# Varying a nanobody against a DUF3168 domain-containing protein

The target, a DUF3168 domain-containing protein from Alphaproteobacteria: MQPLTNDATTALLRALRASFVRFGGVAFEDIASRSWASITFTGARHEIMLRLDGDQADAAATAFLSNLEAAEFRLRGHILADIALLSEERSVGPGGSPRVRMRLEALTVEDG

The starting nanobody (VHH): QVQLVESGGGLVQAGGSLRLSCAASGRGVRVHSMAWFRRAPGKEREFVAAILVLQGYTYYTDSVKGRFTISRDHAKNTVSLQMNSLRPEDTAVYYCAADPLYPGGGIMHESWGQGTRVTVSA

Numbering is sequential along each chain, without an antibody scheme. The modelled site lay mostly on the target's strands, where hydrophobic W36, I79, A81 and L107 sat beside charged R45, D82 and E105. It also included a loop from S38 to F41, and a helix and loop from L68 to F73.

All structures and changes in binding described here were computed, not measured. Each variant was compared with the baseline, the best design up to that point. Mutations were always in the nanobody, and the residues they contacted belonged to the target.

## Y57N

Y57 lay in CDR2, and its contacts were unknown because the starting design could not be placed reliably on the target. With asparagine there, predicted affinity was higher, and the mutation was kept. N57 rested against target I79, suggesting that a compact side chain fitted this spot better than a large ring.

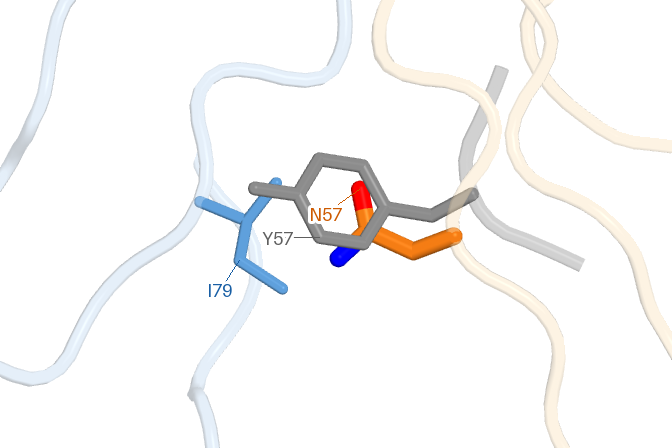
Y57N beside target I79, with the old side chain in gray, the new one in orange and the target's residues in blue. In every panel, a dashed line is a polar contact in that particular model; the description keeps to bonds found in a majority of the models.

## L101Y

In CDR3, L101 only grazed target D82 and L107. Tyrosine raised predicted affinity and joined the baseline. Y101 lay against D82, E105 and L107, while nanobody P103 gained contact with target A84. A broad ring with a polar tip probably suited this partly charged, partly hydrophobic surface better than leucine did.

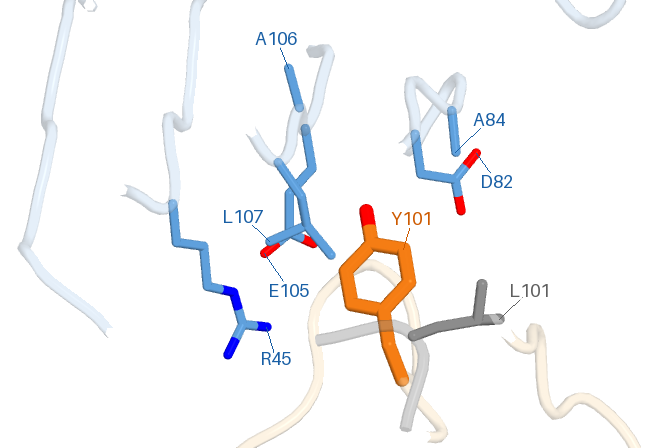
L101Y among target R45, D82, A84, E105 and L107.

## Q55E

Q55 in CDR2 hydrogen-bonded to the backbone of target F73. Predicted affinity was far lower with glutamate, so Q55 stayed. The variant had no reliable binding pose. Although similar in shape, glutamate cannot donate a hydrogen bond as glutamine does, and its charge may have been repelled by nearby acidic target residues such as E72.

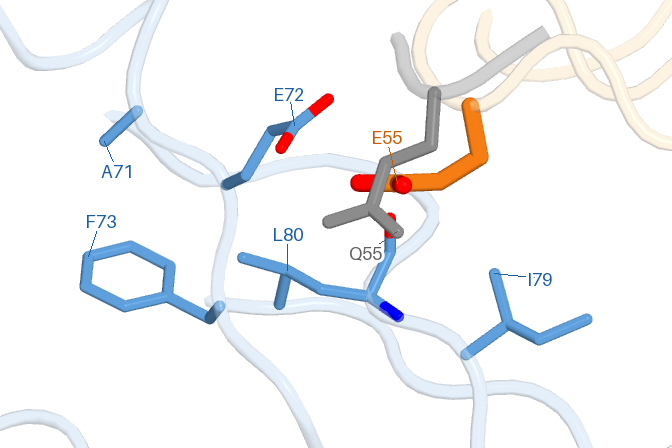
Q55E with target A71, E72, F73, I79 and L80.

## N57G

This mutation removed the side chain that rested on target I79. The variant had far lower predicted affinity and was set aside. G57 made no lasting contact with the target. The lost packing, perhaps together with a more flexible CDR2, was the likely cost: smaller than tyrosine did not mean as small as possible.

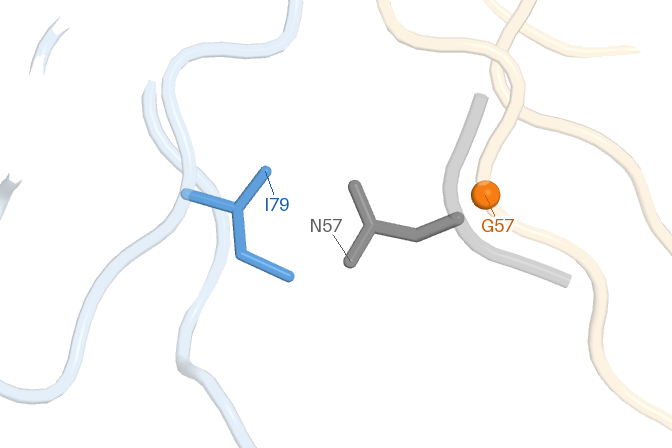
N57G beside target I79.

## L54N

L54 in CDR2 lay against target E69, L80, A81 and D82. Asparagine lowered predicted affinity and was not kept. N54 hydrogen-bonded to the backbone of A81, and nanobody Q55 gained a bond to that of target L80. These bonds apparently did not repay the loss of leucine's packing, perhaps because a short polar side chain must shed water to form them.

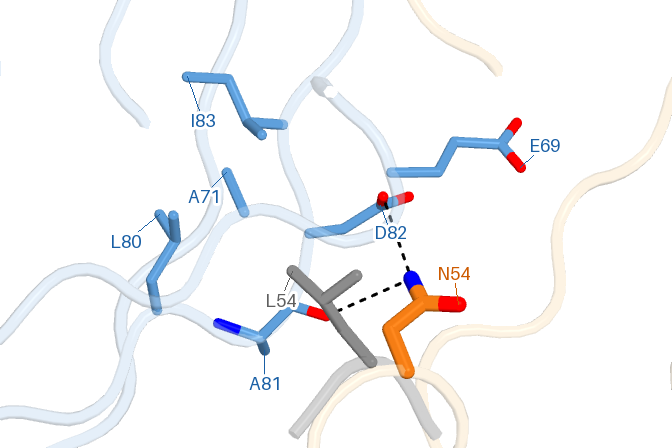
L54N among target E69, A71, L80, A81 and D82.

## H32P

H32 in CDR1 touched target W36 and L107. Predicted affinity was higher with proline, which was carried forward. P32 sat against A81 and L107. Nanobody R30 gained contact with target D82, and nanobody Y101 traded its packing on E105 for a hydrogen bond to D82. A compact, nonpolar residue probably fitted this hydrophobic patch better and let its neighbours settle.

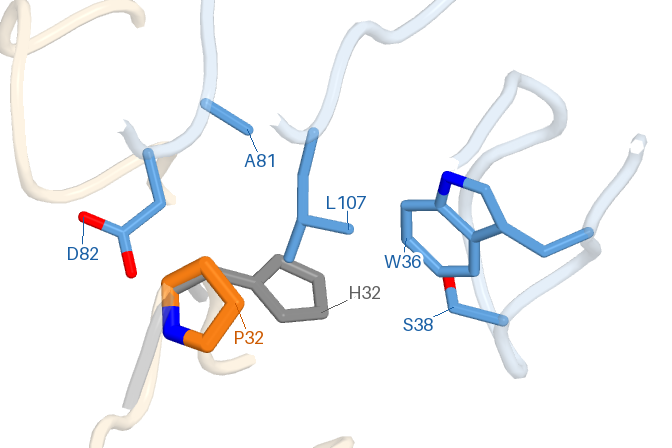
H32P with target W36, S38, A81, D82 and L107.

## A50P and D99P

A50 in CDR2 touched target F41, while D99 in CDR3 lay against S38 and hydrogen-bonded to it. With both changed to proline, predicted affinity was far lower, and the pair was dropped. No dependable pose emerged. Proline restricts the backbone and lacks an amide hydrogen, so either mutation could have distorted the binding surface, but their effects were not separated.

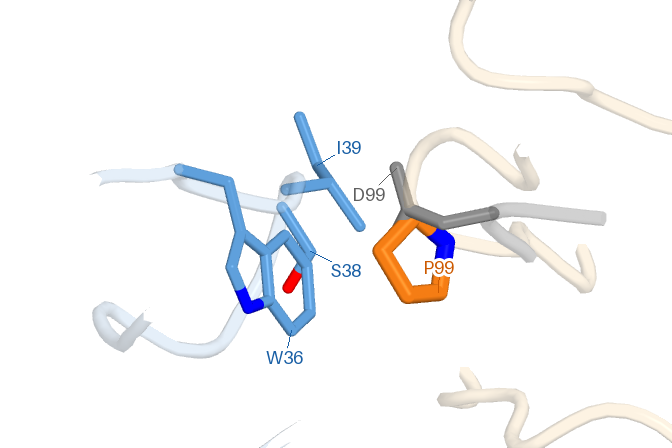
D99P, with the variant laid onto the earlier design's pose, beside target W36, S38 and I39.

## L54R

In the baseline, L54 now contacted target L80, A81 and D82. Arginine gave higher predicted affinity and was retained. R54 still lay against L80 and A81, and it hydrogen-bonded to the backbone of L68, E69 and A71. Unlike asparagine, it probably had enough hydrocarbon length to preserve packing while reaching the carbonyl groups at the end of the target's helix.

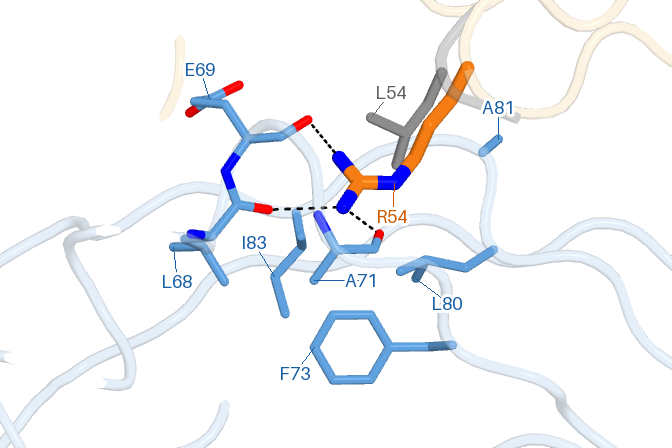
L54R among target L68, E69, A71, L80 and A81.

## G104M

G104 in CDR3 used its backbone to hydrogen-bond to target E105. Methionine left predicted affinity about the same and was not adopted. M104 reached A84 and L86 instead. Nanobody P100 gained contact with target W36, and nanobody Y102 with R45 and D82, but nanobody Y101 lost D82 and Q55 lost I79. The gains and losses may have cancelled.

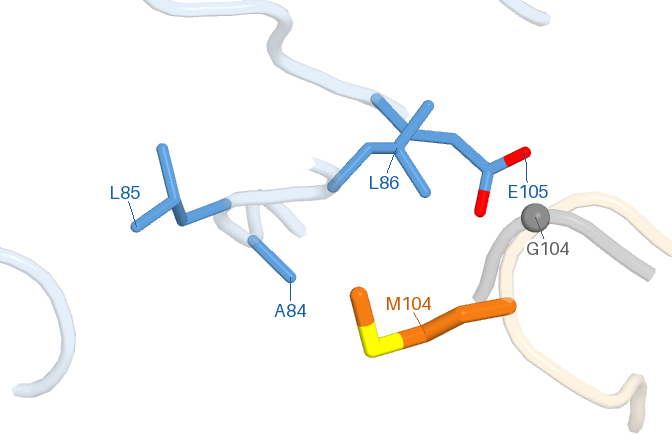
G104M with target A84, L85, L86 and E105.

## L52I

L52 in CDR2 sat against target F41, I79 and V109. Predicted affinity hardly moved with isoleucine, and leucine stayed. I52 kept those contacts and added A81, suggesting that this hydrophobic patch accepted either branching pattern.

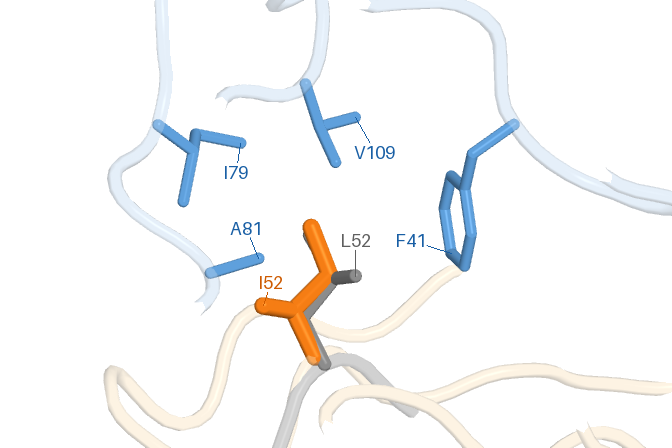
L52I among target F41, I79, A81 and V109.

## E110D

E110 in CDR3 lay against target I39. Shortening it to aspartate made no clear difference to predicted affinity, so the baseline stood. D110 still touched I39, a contact that apparently did not need the longer side chain.

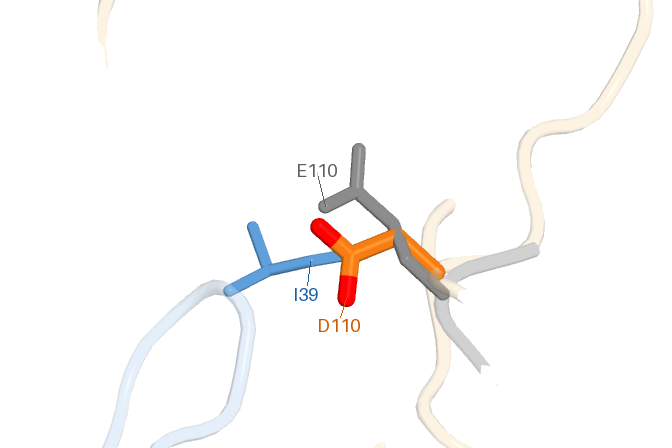
E110D beside target I39.

## Q55N

Q55 now touched target I79 as well as bonding to the F73 backbone. The asparagine variant had similar predicted affinity and was not kept. N55 lost the bond and only brushed I79, which suggested that glutamine's contacts contributed little. The earlier result with glutamate therefore more likely reflected its charge than a missing bond.

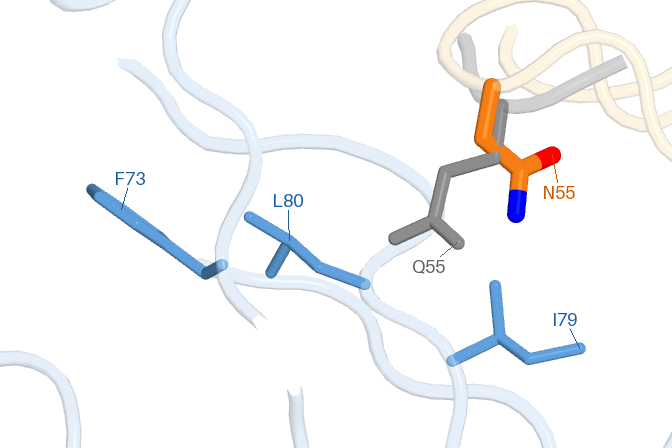
Q55N with target F73, I79 and L80.

## E110I

Isoleucine replaced the glutamate that rested on target I39. Predicted affinity was essentially unchanged, and E110 remained. I110 also lay against I39, so the contact seemed neither to require a charge nor to profit from a more hydrophobic partner.

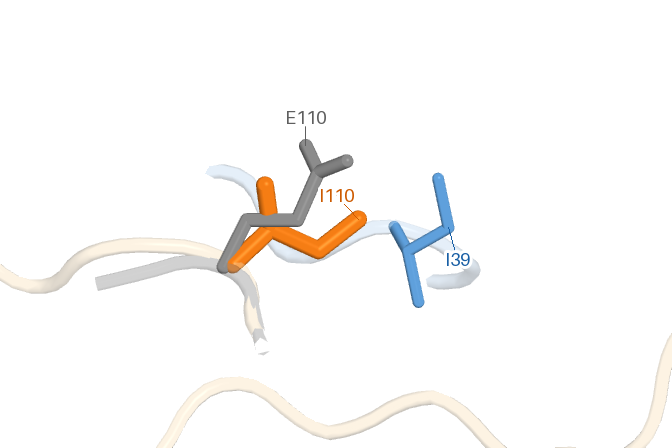
E110I beside target I39.

## A35S

A35 in CDR1 made only glancing contact with target T40. With serine, predicted affinity stayed level, and the mutation was left out. S35 formed a hydrogen bond to T40, which may have been worth no more than the bonds to water it replaced.

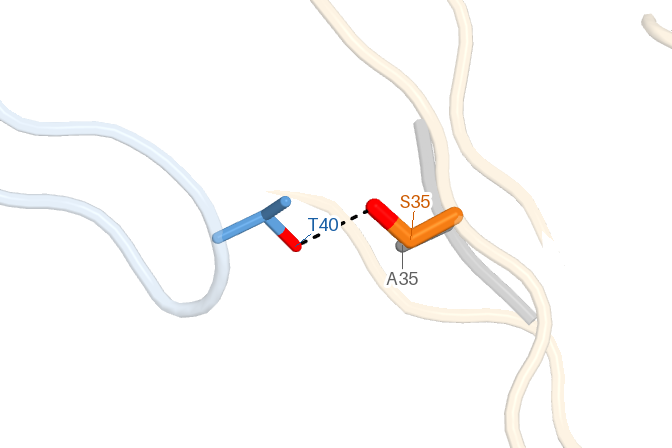
A35S beside target T40.

## R54L and D99L

R54 bonded to the backbone of target L68, E69 and A71 and touched L80 and A81, while D99 rested on S38. Leucine at both positions gave about the same predicted affinity, and neither was kept.

L54 lost the bonds but lay against E69, L80, A81 and D82, and L99 contacted W36 and S38. Nanobody Y102 and E110 gained hydrogen bonds to target R45 and I39, respectively, while Q55 lost contact with I79. Gains in CDR3 may have offset the loss of arginine, although D99L was not tested alone.

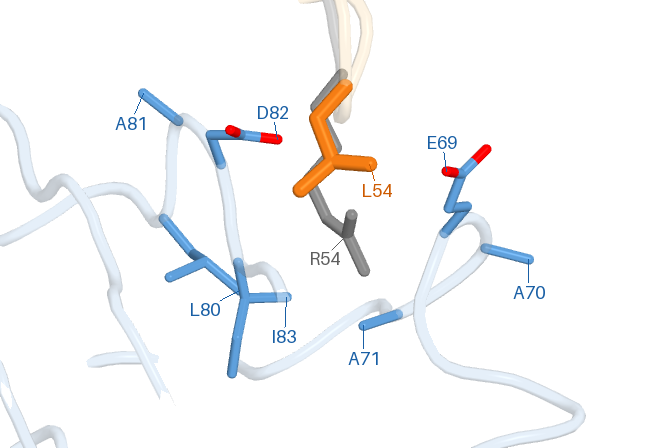
R54L among target E69, A71, L80, A81 and D82.

## V53L and R54L

V53 in CDR2 had no stable target contact, whereas R54 reached the end of the target's helix. Changing both to leucine left predicted affinity close to the baseline, which stayed in place. L53 also made no lasting contact, and L54 touched L80, A81 and D82. Again the backbone of nanobody Y102 bonded to target R45, and Q55 lost I79. The contacts did not clearly explain why giving up arginine cost so little here.

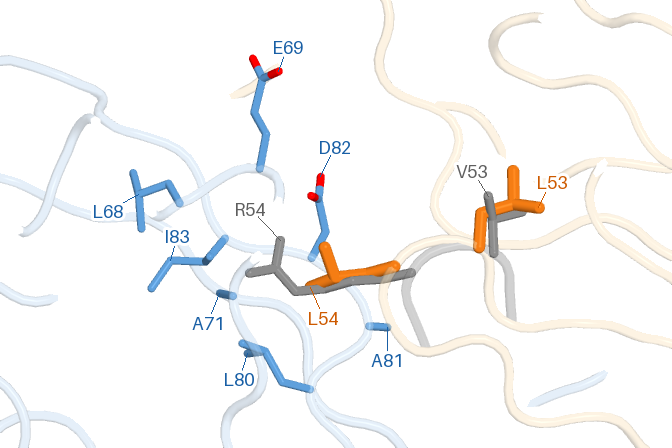
R54L and V53L with target L68, E69, A71, L80, A81 and D82.

## Q55S and P100S

Q55 bonded to the target's F73 backbone and touched I79, while P100 in CDR3 had no persistent contact. Serine at both positions raised predicted affinity, and the pair entered the baseline.

S55 only skimmed I79, and S100 made no stable contact. Elsewhere, nanobody D99 shifted its packing from target S38 to W36, Y101 regained target E105, and M108 met target R45. Removing proline may have let CDR3 settle differently, but neither mutation could be credited alone.

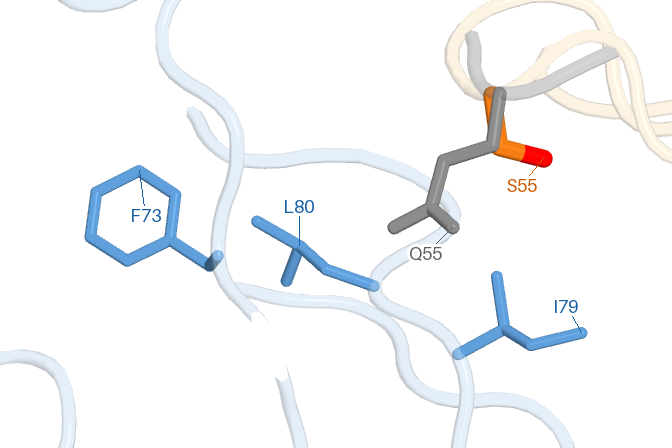
Q55S with target F73, I79 and L80.

## I107T

Nanobody I107 in CDR3 lightly touched target R45. Threonine had little effect on predicted affinity and was not carried forward. T107 made the same faint contact, as might be expected of a position at the margin of the interface.

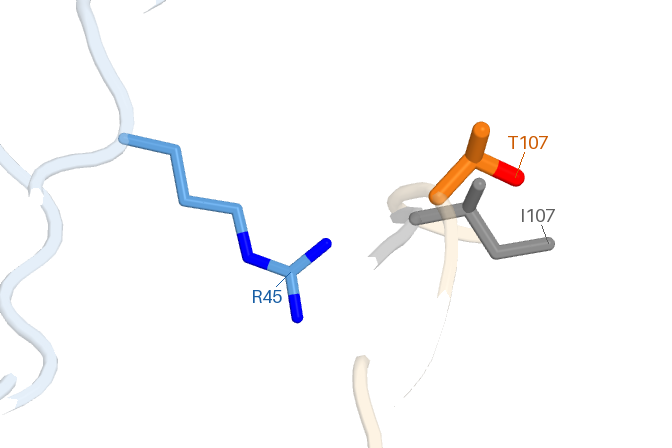
I107T beside target R45.

## P32V

P32 sat against target A81 and L107. Predicted affinity was comparable with valine, so proline stayed. V32 only grazed A81, D82 and L107. Nanobody Y101 gained contact with target L107, while M108 lost target R45. The advantage over histidine thus probably came from small size and nonpolar character more than from proline's rigid ring.

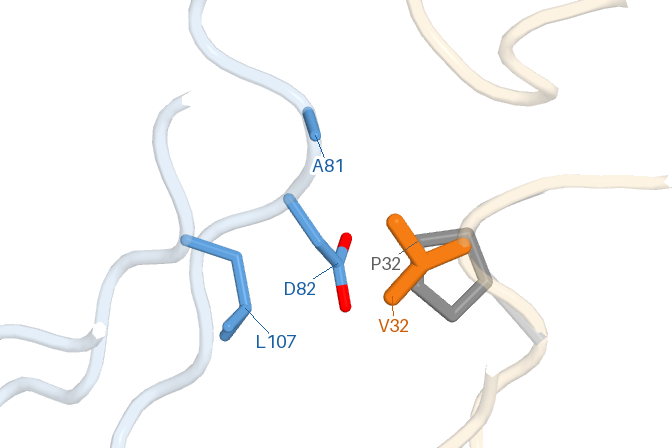
P32V with target A81, D82 and L107.

## The final design

The best design overall: QVQLVESGGGLVQAGGSLRLSCAASGRGVRVPSMAWFRRAPGKEREFVAAILVRSGNTYYTDSVKGRFTISRDHAKNTVSLQMNSLRPEDTAVYYCAADSYYPGGGIMHESWGQGTRVTVSA

It carried H32P, L54R, Q55S, Y57N, P100S and L101Y. Its predicted affinity was far higher than that of the start, and its interface was modelled with confidence.

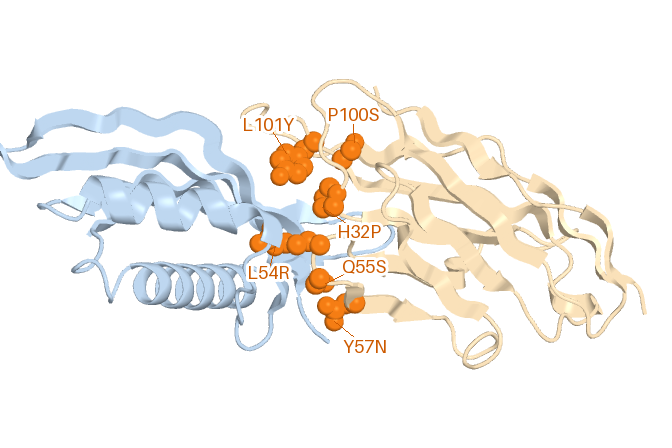
The whole final complex, with the target in pale blue, the nanobody in pale orange and the side chains that differ from the start as orange spheres.

## What this target wants from a binder

The predictions favored a hydrophobic centre with polar contacts around it. In the final model, nanobody S33, A50, L52 and Y59 gathered on target F41, while F37, E110 and W112 met target I39. Nanobody M108 lay against target W36, R45 and L107. Among the polar contacts, nanobody R30 formed salt bridges with target E69 and D82, and the CDR3 backbone bonded to R45 and E105. Many of these positions were never varied, so their importance was inferred from structure alone.

Among the nanobody positions tested, the predictions favored a compact nonpolar residue at 32, asparagine at 57 against target I79, and tyrosine at 101 against D82 and E105. Leucine and isoleucine served equally at 52. At 54, arginine combined packing with backbone hydrogen bonds, though leucine matched it when paired with certain other mutations. Serines at 55 and 100 were favored together, while 35, 104, 107 and 110 tolerated the changes tried without benefit.

The predictions argued against a negative charge at 55, glycine at 57, a short polar residue at 54, and prolines at 50 and 99 together. An added hydrogen bond did not by itself raise predicted affinity, and seemed most useful when the packing around it was preserved.